Antibody variants against a bacterial DUF4286 protein

The surface that this antibody comes to cover is made of two helical stretches, a short piece of strand and nearby loops, with charged and hydrophobic side chains lying close together. It belongs to a bacterial DUF4286 domain-containing protein.

Target sequence: MTAYLIVKSDTSNVNKKEFDDWYQTEHLIEAQEAFRSFSTKRGWIKDTKFHVAIYKFKNISDAEKAISSKNLEILIQKFDLKWDYKVKRTRELLDLAQEI

Starting antibody Fv: VH: EVQLLESGGGLVQPGGSLRLSCAASGFTVNDYKMSWVRQAPGKGLEWVSSIYSKSGTTYYADSVKGRFTISRDNSKNTLYLQMNSLRAEDTAVYYCARFLDLTKGVPNNRPVWGQGTTVTVSS VL: QAVLTQPASLSASPGASASLTCTLRSGSSVENIPIYWYQQKPGSPPQYLLRYRFEEDKQQGSGVPSRFSGSKDASANAGILLISGLQSEDEADYYCMIRQLGLSVFGGGTKLTVL

Here is the predicted structure of the unmutated complex.
Amino acid sequence: MTAYLIVKSDTSNVNKKEFDDWYQTEHLIEAQEAFRSFSTKRGWIKDTKFHVAIYKFKNISDAEKAISSKNLEILIQKFDLKWDYKVKRTRELLDLAQEI
Amino acid sequence: EVQLLESGGGLVQPGGSLRLSCAASGFTVNDYKMSWVRQAPGKGLEWVSSIYSKSGTTYYADSVKGRFTISRDNSKNTLYLQMNSLRAEDTAVYYCARFLDLTKGVPNNRPVWGQGTTVTVSS
Amino acid sequence: QAVLTQPASLSASPGASASLTCTLRSGSSVENIPIYWYQQKPGSPPQYLLRYRFEEDKQQGSGVPSRFSGSKDASANAGILLISGLQSEDEADYYCMIRQLGLSVFGGGTKLTVL
């Protein structure tokens, strides 16, 4: 069953353009390489400063391996140092139940 | 029309320094991830360093970390590799490269390599 | 650190097919990793050939003949460059590469001889 890792970032305390450029040119690709996700996309929740990155996996087991990996620990450290700990995030695993 | 041209290679003693340059034409260096790759005589390719577009985040191979510095000058559209504390094993042809970008929909997303510049580290 | 291992040499006849392997030796599976392939002829810089991750995510380099293709052998934890209908101009060195956390790693290269 397809699964997703959903990472929501609150950019209220940083420059949104700088965050967007950094995600575009560097971070999303490195995260896909680190997670070995099947596909990866990102966007902004309309009329907010919330950024969402969505990582697709073939199954929930692969998604669970990604979030418990050493690669994620490295990414978290790089992220938090880059943004001076000013960007709070949530991480949610979605085990897909239905698609029509 | 998109081109990379390396320069600054030469003969240097162990412990010495050199700065390599890579002049880009037909595109803006700051808009792309740029890399240095080297090839020792009769050997394979070895990635040396990369610098990310815009952010300027840098990465280095373990073999050169602490000795080499990648940088760019956007006003000259030029990539640099400062090489310090050179060793005999740094002897190679050094290529400047723009690797394929994985981001979908990037216009003009074509890999580009220069012709290389030779560095010889010998007493 | 990731290590990519390629056989040092391979020979094949004109018109035959060659299967060049690139084995990942880091405990990680090759199955979800994009494998980049380059060709290098003597005295020239490398030329990009193709990228293969899986059938739904692959890319042929501009001007690269369709007789060049990528695949993987999961049991060997290896990427594969397939060259069909070998021509004398295919005699070259071939390198695989992967990316991980901002780093790039090349294999040692395979010299393909067309006899």

Heavy-chain residues carry the prefix H:, light-chain residues L:, and target residues no prefix. Numbering runs sequentially along each chain and follows no antibody scheme. All structures and binding changes here are computed predictions, not measurements. Each round mutates the parent sequence, meaning the best design so far, and is compared with it.

The starting antibody cannot be placed on the target with confidence. What happens in round 1, with S to D at position H:55 and T to S at position H:57, both in CDR-H2?

Result: Computed binding goes down. The pair adds a negative charge and removes a methyl group, but with neither design reliably positioned, no contact accounts for the loss. The parent sequence stays.

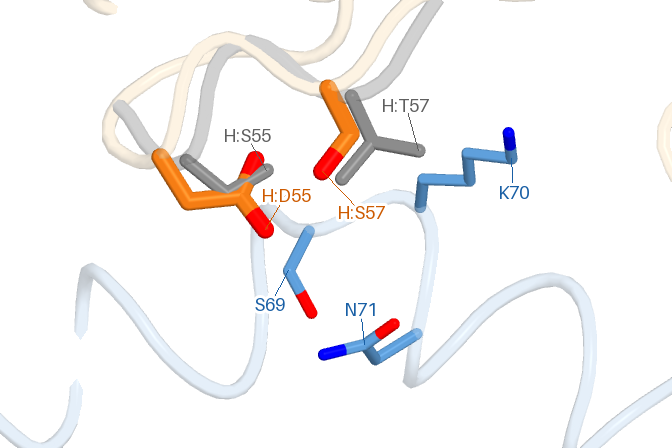
S to D at position H:55 and T to S at position H:57 near target S69, K70 and N71, with the old binder laid onto the new pose, old side chains gray, new ones orange and target residues blue. Dashes in these pictures mark polar contacts in a single prediction; the discussion ignores those that don't recur across predictions.

Round 2 combines T to Y at position H:57 with I to D at position L:33, in CDR-L1. How do an added ring and an added charge fare?

Result: The variant is a poorer predicted binder and is set aside. Its placement is still uncertain, and the effects of the two mutations cannot be separated.

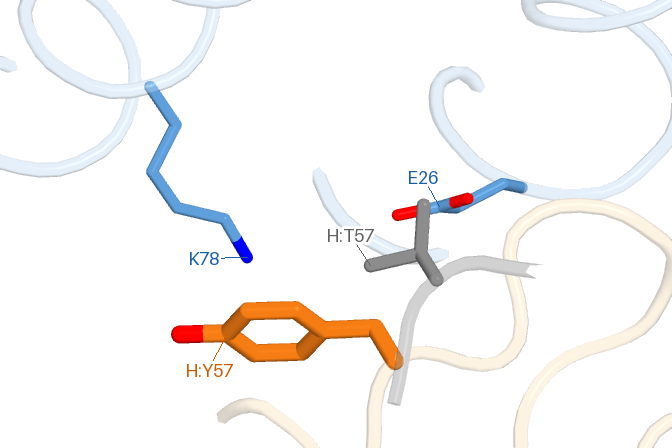
T to Y at position H:57, with target E26 and K78.

What about S to N at position H:53, which in round 3 trades a CDR-H2 hydroxyl for a larger amide?

Result: Predicted binding is weaker, so the starting sequence remains the parent. Again there is no dependable geometry from which to read a cause.

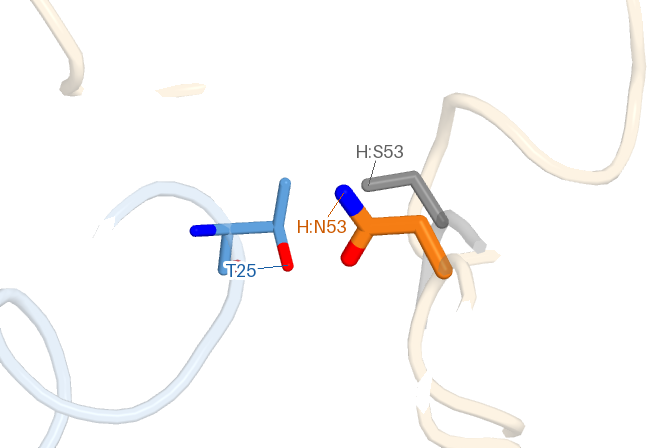
S to N at position H:53, with target T25.

Round 4 makes N to P at position L:32. What does proline do in CDR-L1?

Result: Computed binding goes up sharply, and the variant becomes the parent sequence. Where the asparagine design had no settled placement, L:P32 lies against target R36 and F38. Proline restricts the backbone and offers a nonpolar ring, so it plausibly steadies the loop while fitting against phenylalanine and the hydrocarbon part of arginine.

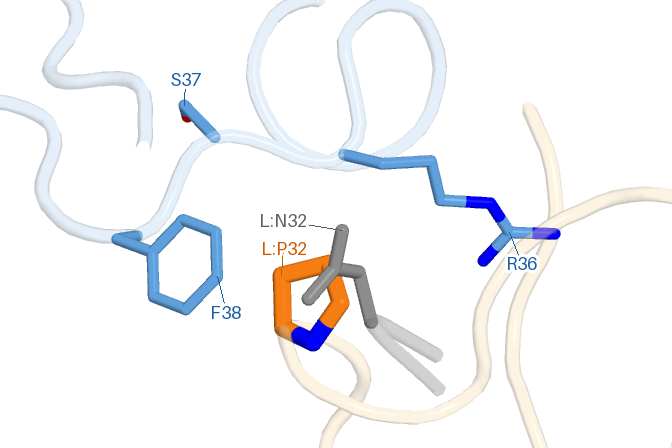
N to P at position L:32, with target R36, S37 and F38.

Next door, round 5 tries I to Y at position L:33. How does an aromatic side chain compare with a branched one?

Result: There is a large predicted loss, and isoleucine stays. L:I33 rests against target R36, whereas the tyrosine variant has no reliable position on the target. The space beside R36 may be too tight for a ring.

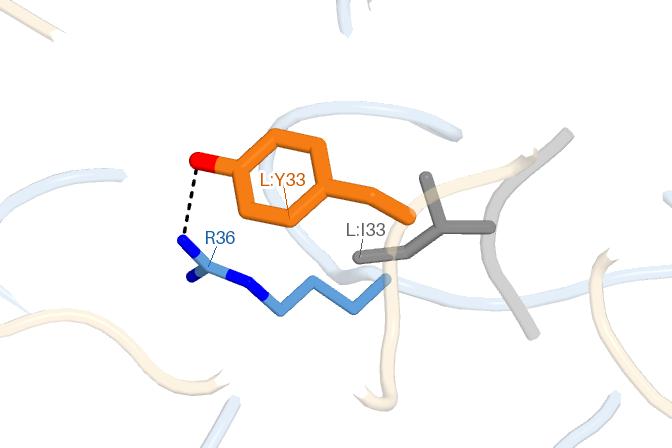
I to Y at position L:33, with target R36.

What follows when round 6 pairs P to S at position L:32 with R to F at position L:53, in CDR-L2?

Result: Predicted binding is much weaker, and neither mutation is kept. In the parent, L:P32 touches target R36 and F38, while L:R53 lies against F38 and hydrogen bonds to the backbone of S37 and F38. The variant's placement is uncertain. Serine lacks proline's rigidity and a phenylalanine side chain cannot donate those bonds, so either mutation, or both, could be responsible.

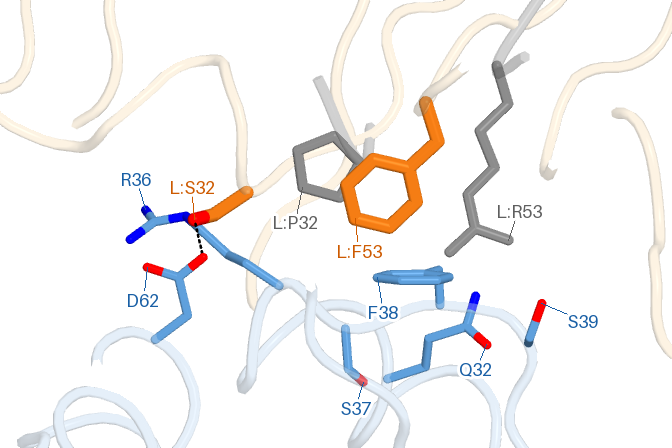
P to S at position L:32 and R to F at position L:53, with target residues including Q32, R36, S37 and F38.

Round 7 returns to CDR-H2 with S to I at position H:53. What does a hydrophobic side chain bring here?

Result: The variant is a better predicted binder and takes over as parent. The serine only grazed target T25, and isoleucine has no consistent partner, so direct contact does not explain the gain. Elsewhere, H:T103 now meets I29 and L:Q100 hydrogen bonds to R36, while L:L101 loses contact with E30. This suggests an indirect effect on how the antibody sits.

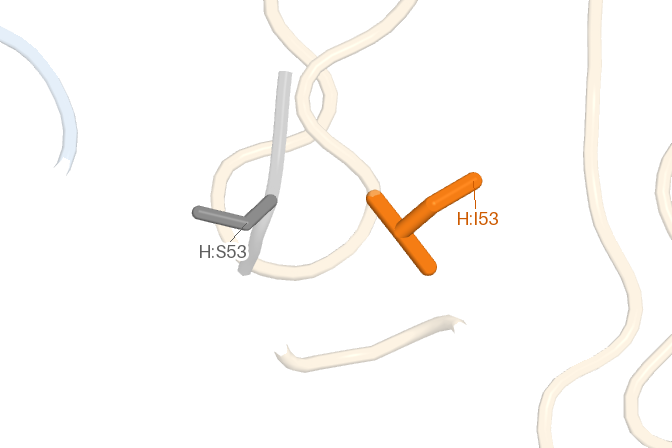
S to I at position H:53, with the old binder laid onto the new pose.

In round 8, how does CDR-L3 respond to L to H at position L:101?

Result: Computed binding goes down steeply, so leucine is retained. It nestles against target N71, I74 and L75, a largely hydrophobic patch on a helix, and with histidine the complex is no longer confidently modelled. A flat, polar ring is probably a poor match for that patch.

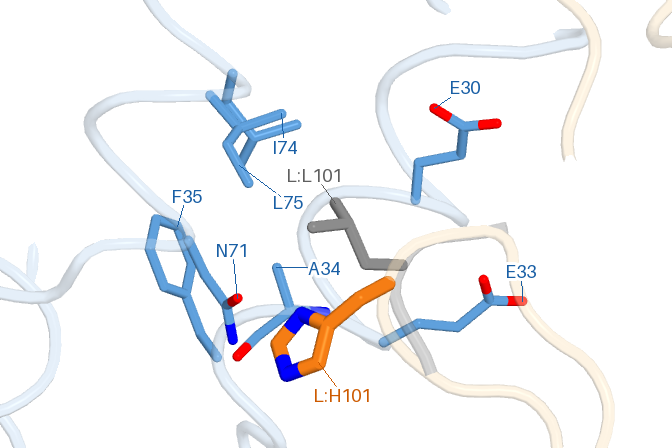
L to H at position L:101, laid onto the earlier design's pose, with target residues including A34, N71, I74 and L75.

Round 9 shrinks two side chains, with I to T at position L:33 and R to G at position L:99, in CDR-L3. Which way does the prediction move?

Result: The pair gives a large predicted gain, and both mutations join the parent sequence. L:T33 touches target R36 as isoleucine did. L:R99 lay against E33, whereas L:G99 hydrogen bonds to R36 through its backbone. L:Q100 also gains a backbone hydrogen bond to E33 and L:P32 reaches S37, although L:R53 no longer rests against F38. Smaller side chains may let the loops settle closer, but this round alone cannot divide the credit.

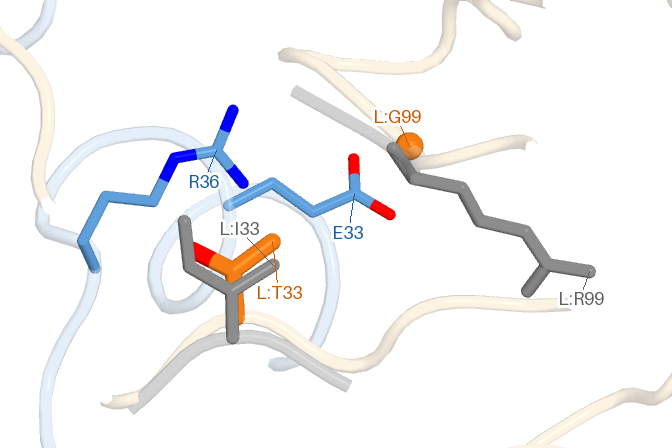
I to T at position L:33 and R to G at position L:99, with target E33 and R36.

What if round 10 makes G to R at position L:99, leaving L:T33 in place?

Result: Predicted binding is weaker, which shows that glycine contributes in its own right, and it stays. Arginine regains contact with target E33 and keeps the backbone bond to R36, but L:Q100 loses its backbone bond to E33 and H:L102 comes away from I29. The long side chain seems to disturb other contacts more than it adds, even beside an opposite charge.

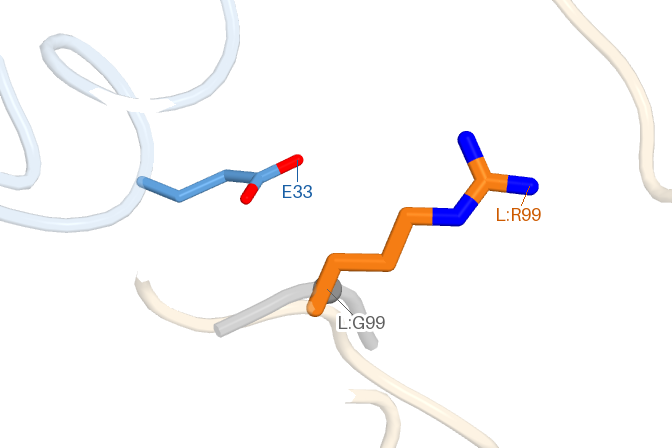
G to R at position L:99, with target E33.

Round 11 makes T to I at position H:57. What comes of keeping the branched shape while making it nonpolar?

Result: This is a far poorer predicted binder, and the parent stands. Threonine hydrogen bonds to target E26, while isoleucine merely touches it. The likely cost is a carboxylate left against hydrocarbon without that hydrogen bond donor.

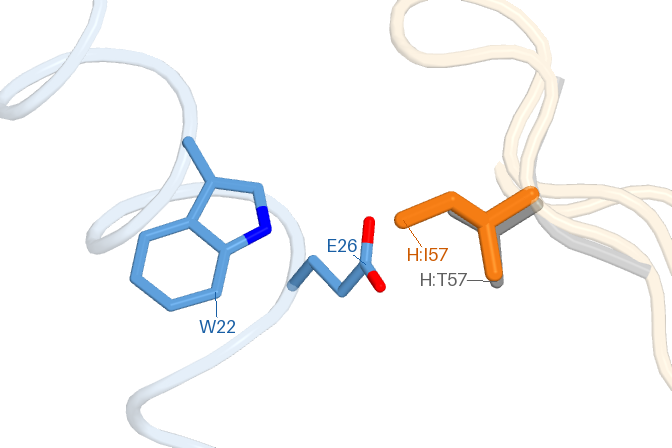
T to I at position H:57, with target W22 and E26.

How does T to F at position L:33 fare in round 12?

Result: Computed binding falls a long way, and threonine is kept. Its contact with target R36 gives way to a complex with no trustworthy arrangement. Together with the tyrosine variant, this points to a size limit at this position.

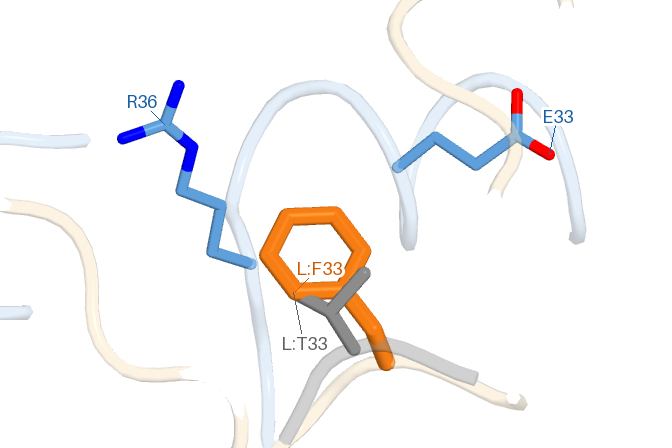
T to F at position L:33, with target E33 and R36.

Round 13 tries L to N at position L:101. What does a polar side chain of similar size do?

Result: Predicted binding is far weaker, so the mutation is dropped. In this parent, leucine fits against target A34, N71, I74 and L75, and its backbone hydrogen bonds to E33. Asparagine keeps that bond and adds one to N71 and a backbone bond to K78, but loses the packing. The extra hydrogen bonds apparently cannot replace buried nonpolar surface.

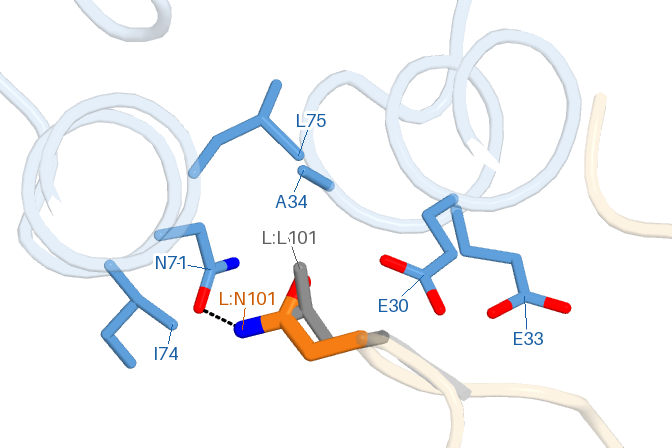
L to N at position L:101, with target residues including E33, A34, N71, I74 and L75.

Turning to CDR-H3 in round 14, what is the effect of T to L at position H:103?

Result: It brings a predicted loss, and threonine remains. H:T103 sits against target T25 and I29, whereas leucine touches Q24 instead. The longer side chain may not fit the same spot on the helix.

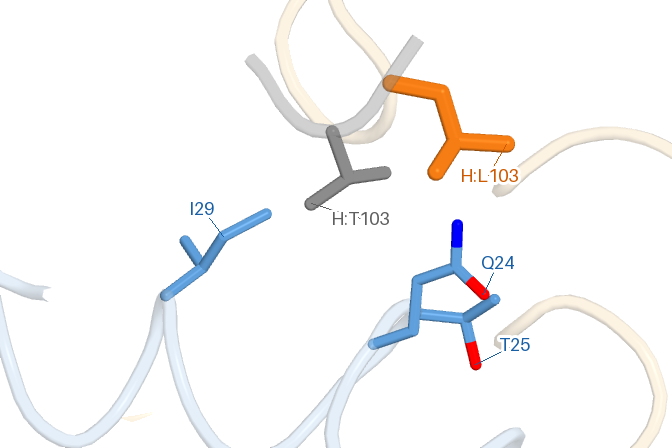
T to L at position H:103, with target Q24, T25 and I29.

Round 15 makes L to W at position L:101. How does a larger hydrophobic side chain compare?

Result: Computed binding goes down markedly, and the parent keeps leucine. Tryptophan has the same backbone bond to target E33 and the same neighbours, A34, N71, I74 and L75, so the contacts leave the loss unexplained. Taken with histidine and asparagine, it suggests that shape matters here as well as hydrophobicity.

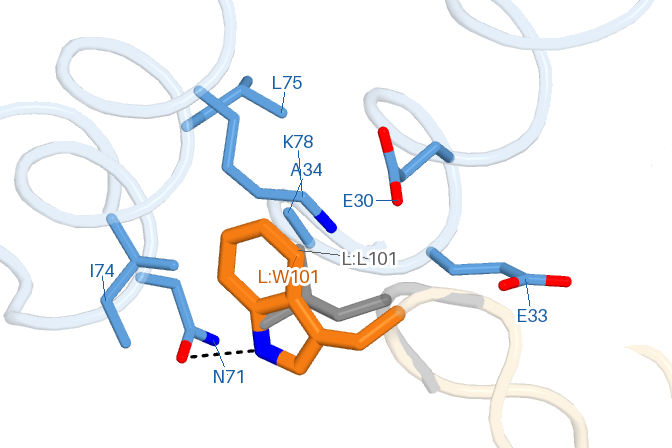
L to W at position L:101, with target residues including E33, A34, N71, I74 and L75.

In round 16, what does a negative charge do in CDR-L3, through Q to D at position L:100?

Result: Predicted binding is essentially unchanged, and glutamine stays. The backbone bond to target E33 persists, the hydrogen bond to R36 becomes a salt bridge, and L:L101 gains a backbone bond to K78. The cost of stripping water from the charges may offset what these add.

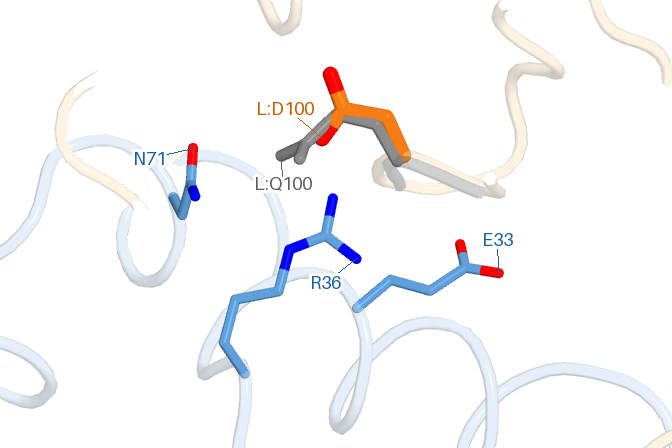
Q to D at position L:100, with target E33, R36 and N71.

The best design overall is the one from round 9, a far better predicted binder than the start, with a confidently modelled interface. It carries S to I at position H:53, N to P at position L:32, I to T at position L:33 and R to G at position L:99.

Final sequence: VH: EVQLLESGGGLVQPGGSLRLSCAASGFTVNDYKMSWVRQAPGKGLEWVSSIYIKSGTTYYADSVKGRFTISRDNSKNTLYLQMNSLRAEDTAVYYCARFLDLTKGVPNNRPVWGQGTTVTVSS VL: QAVLTQPASLSASPGASASLTCTLRSGSSVEPTPIYWYQQKPGSPPQYLLRYRFEEDKQQGSGVPSRFSGSKDASANAGILLISGLQSEDEADYYCMIGQLGLSVFGGGTKLTVL

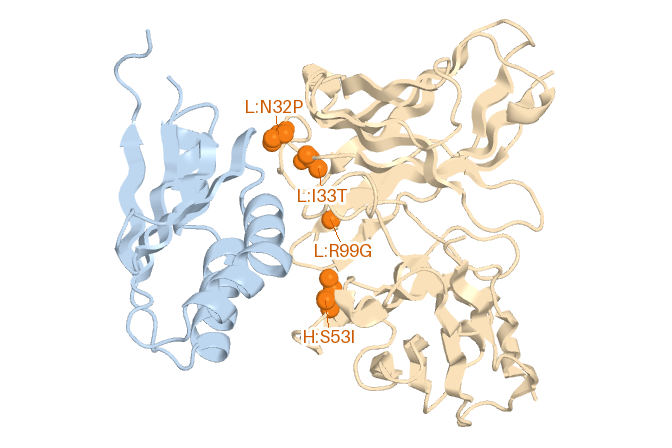
The whole final complex, with the target pale blue, the binder pale orange and the side chains that differ from the start as orange spheres.

What, then, does this target want from a binder? Around target R36, S37 and F38, the predictions favor proline at L:32 and a compact residue such as threonine at L:33. In the modelled complex, L:R53 bonds to the target backbone there, L:F54 and L:E31 lie against F38, and L:E31 forms a salt bridge with K58. In CDR-L3 the predictions favor glycine at L:99, a backbone free to bond with E33 and R36, glutamine or aspartate at L:100, and leucine at L:101 against A34, N71, I74 and L75.

On the heavy chain they favor threonine at H:57 as a hydrogen bond donor to E26, threonine at H:103 against T25 and I29, and isoleucine at H:53, probably for indirect reasons. H:S55 also bonds to E26, and H:Y52 and H:Y59 to E30. The predictions argue against aromatic rings at L:33, arginine at L:99, polar or oversized residues at L:101, isoleucine at H:57, leucine at H:103, and replacing L:P32 and L:R53 together.